The target is the type I-E CRISPR-associated protein Cse2/CasB from Gammaproteobacteria.

Target sequence: MTYWKLSDDERDKLKSWWVWLDDNCGDRAILRRASSPDDILLSEAFSKFIKQMPATWLSGERIQYTDASMIAAVVARIKVHNEKQSFAKSLAVPSGDKSNHPLSELRFSQLQKSRSEQEFFTRICRAIQLIGGKVNIISITEDMLQWLLEFRQGQARKPQQRLAVRWANDYYANLKN

Starting minibinder sequence: DERLARLRRQLRRLARRLRRTLARLARVNAEDADSEESAADRRRRARRYRRSADDILGAIFRIFQRMEQ

A model of the two together, with the target as the first chain:
């Protein structure tokens, strides 16, 4: 596996989970308040998440539980699912009455160069806040899992497969718009 | 029931182990900020702690399933 891709079943279940959170605000609040993915691992809210994802997530075959907790915490912060564009494009494209891109070039560089999983989590959450919570749930999930994979095992050999290259292309191409 | 009580005791022990393992992982990740000299060793330790945390969580989820039966 050279990079992360969610199956159709995983996409459907993750989106259904996100919709479920609207009717389960207590669980959403627990996940949204996490200062670290570790904070929620023993919570009933995280247990519900892992049980609603495919069986290979519950068994631990597909994804590390600590990575699943990062996804659960991040997804709980998303206010609107943006199916129209990638997460990285959302970092560059202004919304509402703002004239500047949501994430500054300095912050974009810092996000890409995060030196720990905790630092990456903190910066991702800040980025969602700066976007205004309108994020492509599938895109950000795949990107986070890819970042974690590359952080642990190294970048993909082909430059166009590297997350940082794909993000930079999406981000800088849209700054001029 | 004695079966449920035993399962709950196992859960409490596993939860304590998980919290300790996660604290060690957090410490290793904080050390990465300051030194290049042992970066490979830090990554190796972090990987070990993540694997341990995943094993413990798997055990916790299996106990949850047993308690529902």
């Amino acid at each position: 596996m050279t990079y992360w891709k969610l199956s159709d079943d995983e996409r459907d279940k993750l989106k259904s989970w996100w919709v479920w959170l609207d009717d389960n605000c207590g669980d959403r609040a627990i996940l949204r308040r996490a200062s670290s993915p570790d904070d929620i691992l023993l919570s009933e809210a995280f247990s519900k998440f892992i049980k609603q994802m495919p069986a290979t997530w519950l068994s631990g075959e597909r994804i590390q539980y600590t990575d699943a907790s990062m996804i659960a915490a991040v997804v709980a912060r998303i206010k609107v699912h943006n199916e129209k564009q990638s997460f990285a494009k959302s970092l560059a494209v202004p919304s509402g009455d703002k004239s500047n891109h949501p994430l500054s070039e300095l912050r974009f560089s810092q996000l890409q160069k995060s030196r720990s999983e905790q630092e990456f989590f903190t910066r991702i959450c800040r980025a969602i806040q700066l976007i205004g919570g309108k994020v492509n749930i599938i895109s950000i999930t795949e990107d986070m899992l890819q970042w974690l994979l590359e952080f642990r095992q190294g970048q993909a050999r082909k430059p166009q497969q590297r997350l940082a290259v794909r993000w930079a292309n999406d981000y800088y191409a849209n700054l001029k718009n | 029931d004695e079966r449920l009580a035993r399962l709950r005791r196992q859960l409490r022990r596993l939860a304590r182990r998980l919290r300790r393992t996660l604290a060690r992982l957090a410490r290793v990740n904080a050390e990465d900020a300051d030194s290049e000299e042992s970066a490979a060793d830090r990554r190796r330790r972090a990987r070990r702690y993540r694997r341990s945390a995943d094993d413990i969580l798997g055990a916790i989820f299996r106990i949850f399933q047993r308690m529902e039966q």

All structures and binding outcomes described here are computed predictions, not measurements.

## Step 1: Phe64 to Trp

Changing Phe64 to Trp, on the binder's second helix, is predicted to boost binding. Phenylalanine only grazes the target's Ser47, whereas tryptophan rests against it, probably because the larger ring system spans the gap better. Trp64 joins the baseline, the best design so far, on which each new step builds.

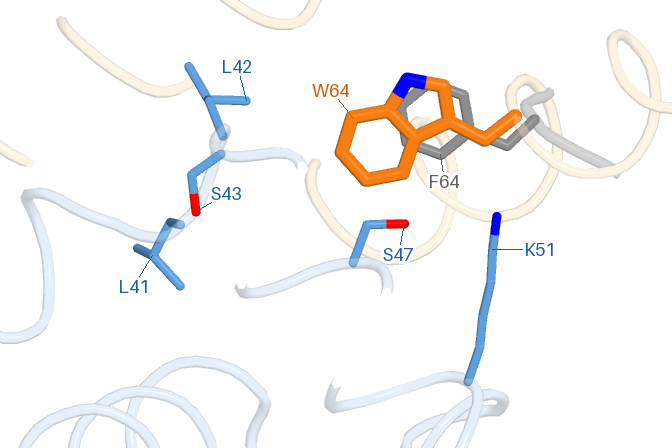
Phe64 to Trp near target Leu42, Ser47 and Lys51, with the old side chain in gray, the new one in orange and target residues in blue. In every panel, a dashed line is a polar contact in that particular model; a bond that most other predictions lack is treated as absent in the text.

## Step 2: Phe61 to Leu

With Phe61 to Leu, also on the second helix, predicted binding is weaker. The phenylalanine sits among the target's Phe46, Ser47, Ile50, Leu58 and Tyr65, while the leucine variant cannot be placed reliably. A smaller, nonaromatic side chain may fill this largely hydrophobic site less well. Phe61 stays.

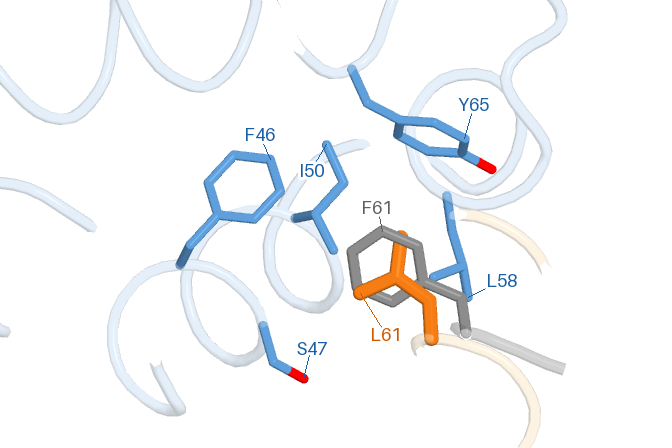
Phe61 to Leu among target Phe46, Ser47, Ile50, Leu58 and Tyr65.

## Step 3: Leu18 to Lys

On the first helix, Leu18 to Lys makes the modelled interface deteriorate sharply. Leucine lies against the target's Leu42; with lysine, no dependable binding arrangement emerges. The likely cost is pressing a charge onto a nonpolar surface, and the baseline keeps Leu18.

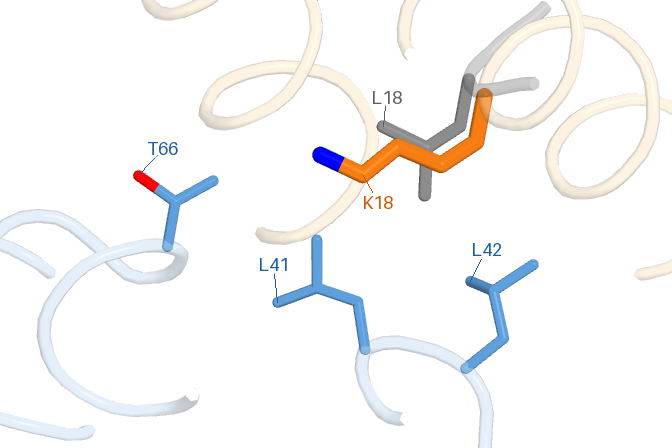
Leu18 to Lys beside target Leu41, Leu42 and Thr66.

## Step 4: Arg50 to Ile

The second-helix substitution Arg50 to Ile is predicted to diminish binding greatly. Arginine forms a salt bridge with the target's Glu117, although it also lies near the positive Arg152. The variant has no trustworthy placement. Short, uncharged isoleucine cannot make the bridge, a loss that seems to outweigh any relief from repulsion. Arg50 is retained.

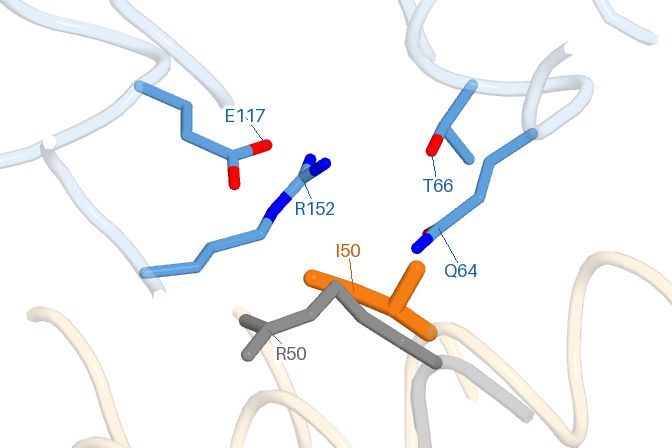
Arg50 to Ile with target Gln64, Thr66, Glu117 and Arg152.

## Step 5: Asn29 to Gln and Ile60 to Val

When Asn29 to Gln on the first helix is paired with Ile60 to Val on the second, the modelled interface improves. Asn29 has no consistent partner, but the longer glutamine just reaches the target's Glu117. Valine settles against the target's Leu42, which isoleucine only brushes. Elsewhere, binder Arg50 gains contact with target Gln64, and binder Trp64 with target Leu42, suggesting a closer overall fit. Neither substitution can be credited alone, and both enter the baseline.

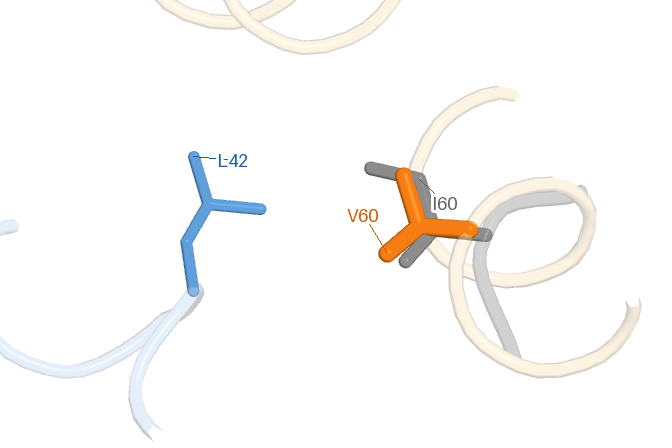
Ile60 to Val next to target Leu42.

## Step 6: Val60 to Thr

Predicted binding is weaker after changing Val60 to Thr. Valine's contact with the target's Leu42 disappears, and threonine finds no lasting replacement. The two side chains are similar in shape, so exchanging a methyl group for a polar hydroxyl is the probable cause. Val60 remains.

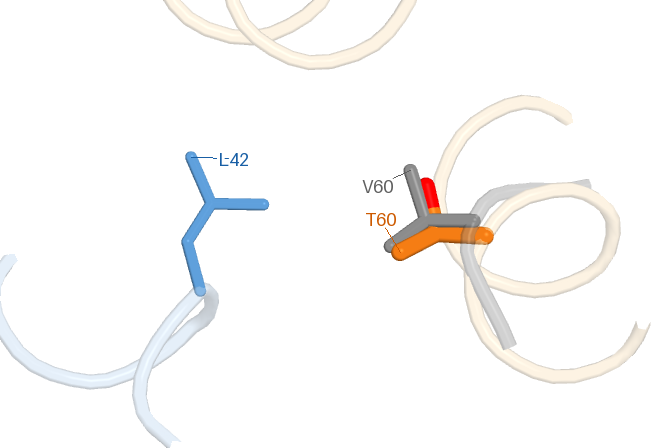
Val60 to Thr beside target Leu42.

## Step 7: Val60 to Asp

At the same position, Val60 to Asp leaves predicted binding far weaker. Aspartate also fails to hold the target's Leu42, and the disturbance spreads: binder Trp64 loses target Leu42 and Ser47, and binder Arg50 loses target Gln64, although binder Arg19 picks up Leu42. A charge, which is costly to remove from water, appears to suit this hydrophobic spot even less than a hydroxyl. The baseline keeps valine.

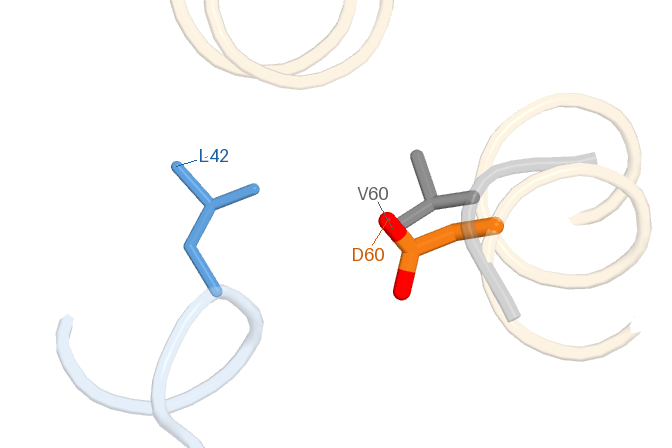
Val60 to Asp beside target Leu42.

## Step 8: Ala15 to Gln and Arg50 to Glu

Together, Ala15 to Gln on the first helix and Arg50 to Glu on the second are predicted to diminish binding severely. In the baseline, alanine skims the target's Leu42, while arginine lies against its Gln64 and Arg152 and pairs with its Glu117. The double variant cannot be positioned with confidence, and this step alone does not separate the two effects. Neither substitution is kept.

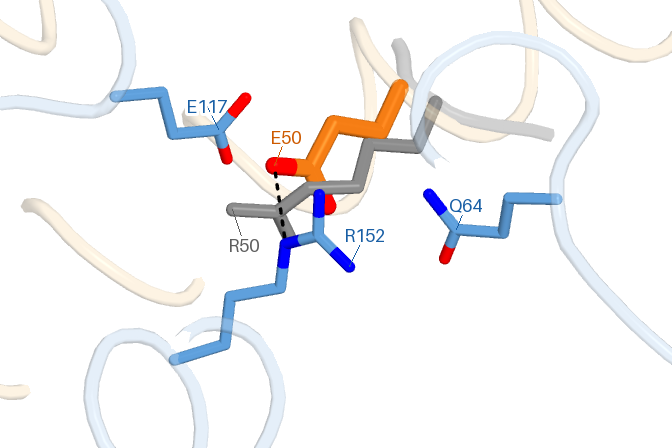
Arg50 to Glu, one of the paired substitutions, with target Gln64, Glu117 and Arg152.

## Step 9: Arg50 to Glu

With Arg50 to Glu alone, the modelled interface again deteriorates severely. No reliable complex emerges, plausibly because a negative side chain would repel the target's Glu117 where arginine attracts it. Any attraction to the target's Arg152 apparently fails to compensate. This reversal is enough to account for the previous step, leaving the effect of binder Gln15 unknown. Arg50 stays.

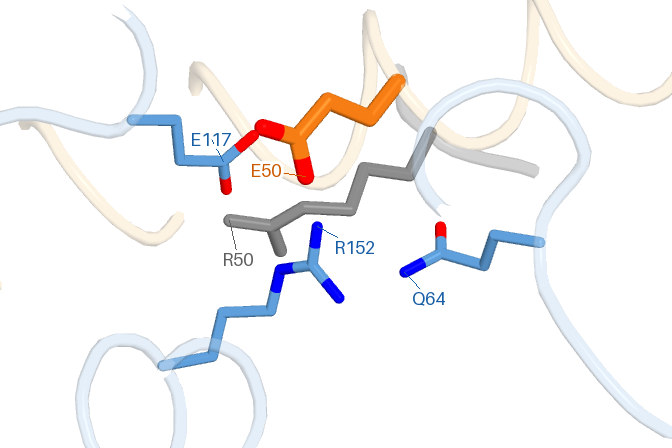
Arg50 to Glu on its own, with target Gln64, Glu117 and Arg152.

## Step 10: Leu57 to Val

Shortening Leu57 to Val, on the second helix, leaves predicted binding essentially unchanged. Both side chains nestle against the target's Leu41 and Tyr65, so the site seems to tolerate a smaller hydrophobic residue. With no clear gain, the baseline retains leucine.

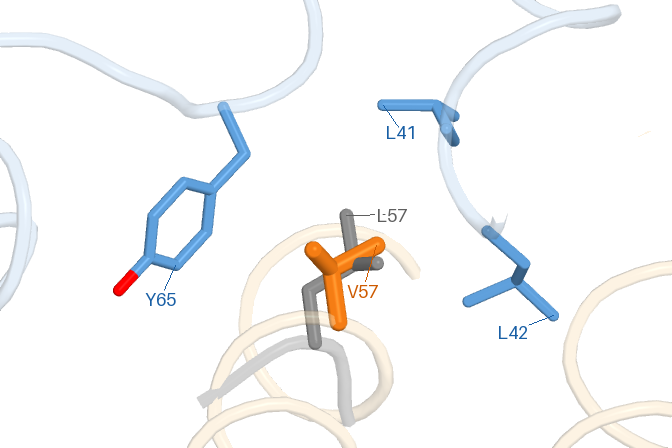
Leu57 to Val near target Leu41, Leu42 and Tyr65.

## Step 11: Leu57 to Met

Changing Leu57 to Met makes predicted binding stronger. Methionine meets the same target residues, Leu41 and Tyr65, while packing is lost between binder Arg50 and target Gln64 and between binder Asp54 and target Tyr65. These contacts do not explain the gain, though a flexible, unbranched chain may follow the surface better. Met57 is carried forward.

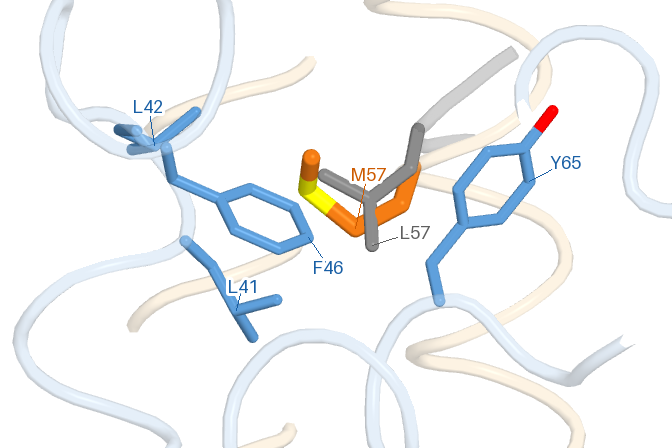
Leu57 to Met near target Leu41, Leu42, Phe46 and Tyr65.

## Step 12: Gln29 to Ala and Met57 to Glu

Combining Gln29 to Ala with Met57 to Glu gives much weaker predicted binding. In the current baseline, glutamine touches the target's Ser116 and hydrogen-bonds to its Glu117, while methionine lies on its Leu41 and Tyr65. The variant's placement is uncertain. Alanine cannot make that hydrogen bond, and glutamate brings charge to a hydrophobic site, so either or both could be responsible. Both are discarded.

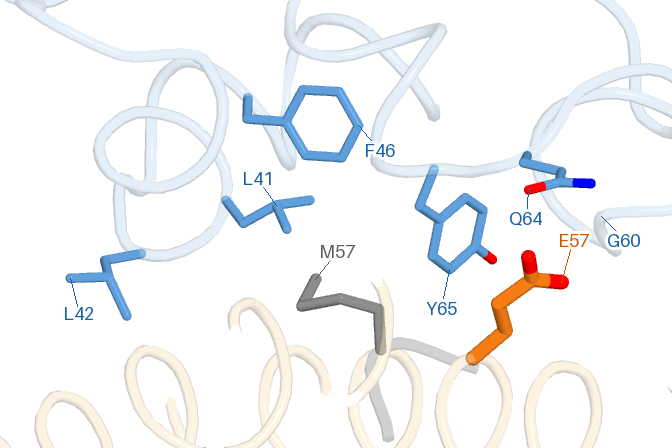
Met57 to Glu with target Leu41, Leu42, Phe46 and Tyr65.

## Step 13: Asp54 to Leu

The modelled interface deteriorates greatly with Asp54 to Leu on the second helix. Aspartate contacts the target's Gln64 and hydrogen-bonds to the backbone of its Tyr65, whereas the variant finds no convincing position. Leucine's side chain cannot form hydrogen bonds, which probably leaves that backbone group without a partner. The baseline is unchanged.

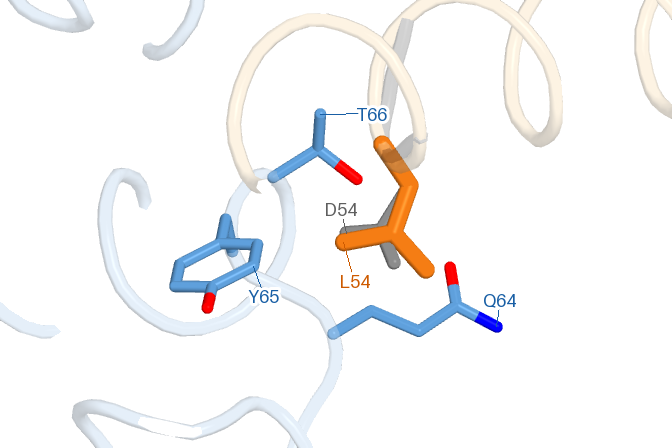
Asp54 to Leu, overlaid on the baseline's pose, with target Gln64, Tyr65 and Thr66.

## Step 14: Asp54 to Asn

At the same position, Asp54 to Asn is predicted to boost binding. Asparagine preserves the contact with target Gln64 and the hydrogen bond to the Tyr65 backbone, and adds packing against Tyr65 and a bond to the target's Gly60 backbone. Its amide can both donate and accept hydrogen bonds, while aspartate only accepts, which likely explains the advantage. Binder Gln29 and Arg50 also gain packing against target Glu117 and Arg152, respectively. Asn54 joins the baseline.

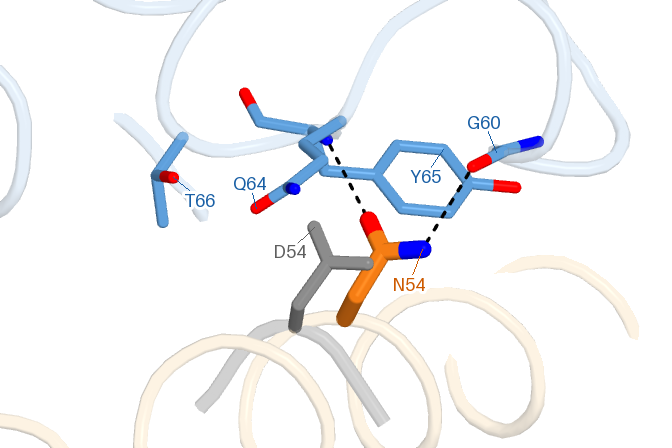
Asp54 to Asn with target Gly60, Gln64, Tyr65 and Thr66.

## Step 15: Arg43 to Gln and Asn54 to Arg

Making Arg43 to Gln and Asn54 to Arg together, both on the second helix, is predicted to diminish binding steeply. Arg43 has only a glancing contact with the target's Arg152, whereas Asn54 bonds to its backbone at Gly60 and Tyr65. The variant yields no well-defined complex. A long, charged arginine at position 54 is the likelier cause, but the pairing leaves this unproven. Neither substitution is adopted.

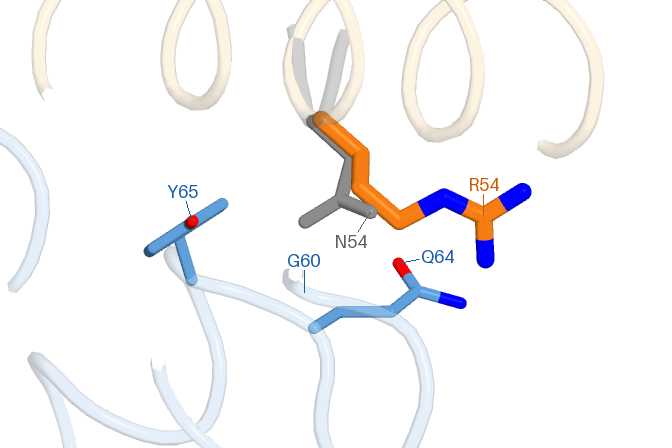
Asn54 to Arg, overlaid on the baseline's pose, with target Gly60, Gln64 and Tyr65.

## Step 16: Ala15 to Asn

With Ala15 to Asn on the first helix, predicted binding is weaker. Asparagine presses against the target's Leu42, which alanine hardly reaches, while binder Gln29 loses its packing against target Glu117. Added contact need not help: here it may set a polar amide against a surface that cannot satisfy its hydrogen bonds. Ala15 stays.

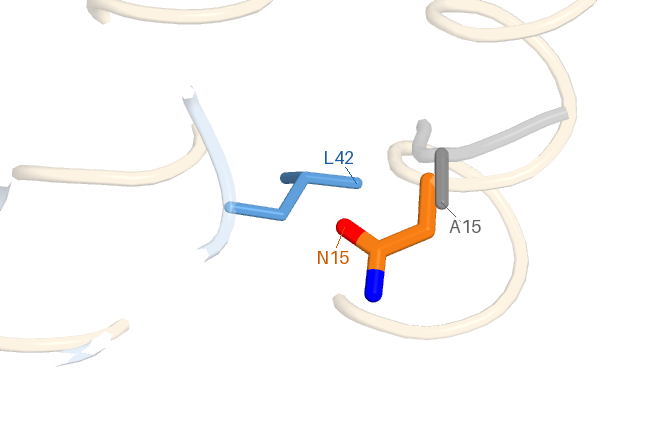
Ala15 to Asn next to target Leu42.

## The resulting design

The best design is the baseline reached in step 14, carrying Asn29 to Gln, Asp54 to Asn, Leu57 to Met, Ile60 to Val and Phe64 to Trp. Its predicted binding is far stronger than that of the starting design, and its interface is modelled with confidence.

Final sequence: DERLARLRRQLRRLARRLRRTLARLARVQAEDADSEESAADRRRRARRYRRSANDIMGAVFRIWQRMEQ

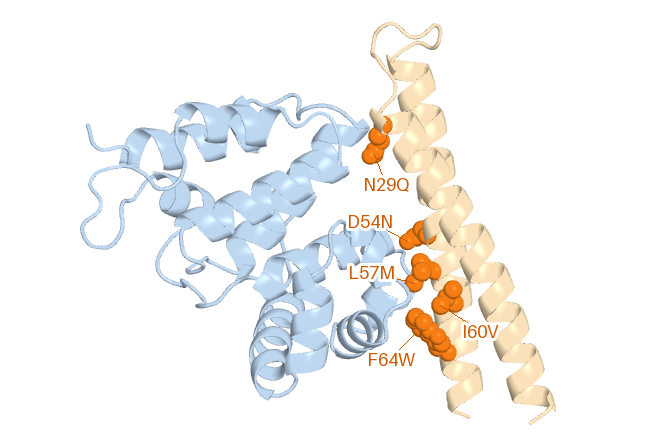
The whole final complex, with the target in pale blue, the binder in pale orange and the side chains that differ from the start as orange spheres.

## What this target wants from a binder

The predictions favor a hydrophobic face built from both binder helices. Leu18 and Leu22 cover the target around Leu41, with Leu18, Val60 and Trp64 surrounding its Leu42. Position 57, facing target Leu41 and Tyr65, accepts several nonpolar side chains, with methionine the best of those tried. Large aromatics are favored further along the helix: Phe61 in the site around target Phe46, Ile50, Leu58 and Tyr65, and Trp64 against target Ser47.

Beside this face, the predictions favor well-matched polar groups: an amide at binder position 54 for the target backbone at Gly60 and Tyr65, and arginine at position 50 for target Glu117. Binder Gln29 also hydrogen-bonds to Glu117, and binder Glu68 forms a salt bridge with target Lys51, though neither contribution is tested alone.

The predictions argue against polar or charged side chains facing target Leu42 from positions 15, 18 and 60, and against shrinking Phe61 to leucine. They also disfavor removing or reversing the charge at position 50 and giving up the hydrogen bonding at position 54.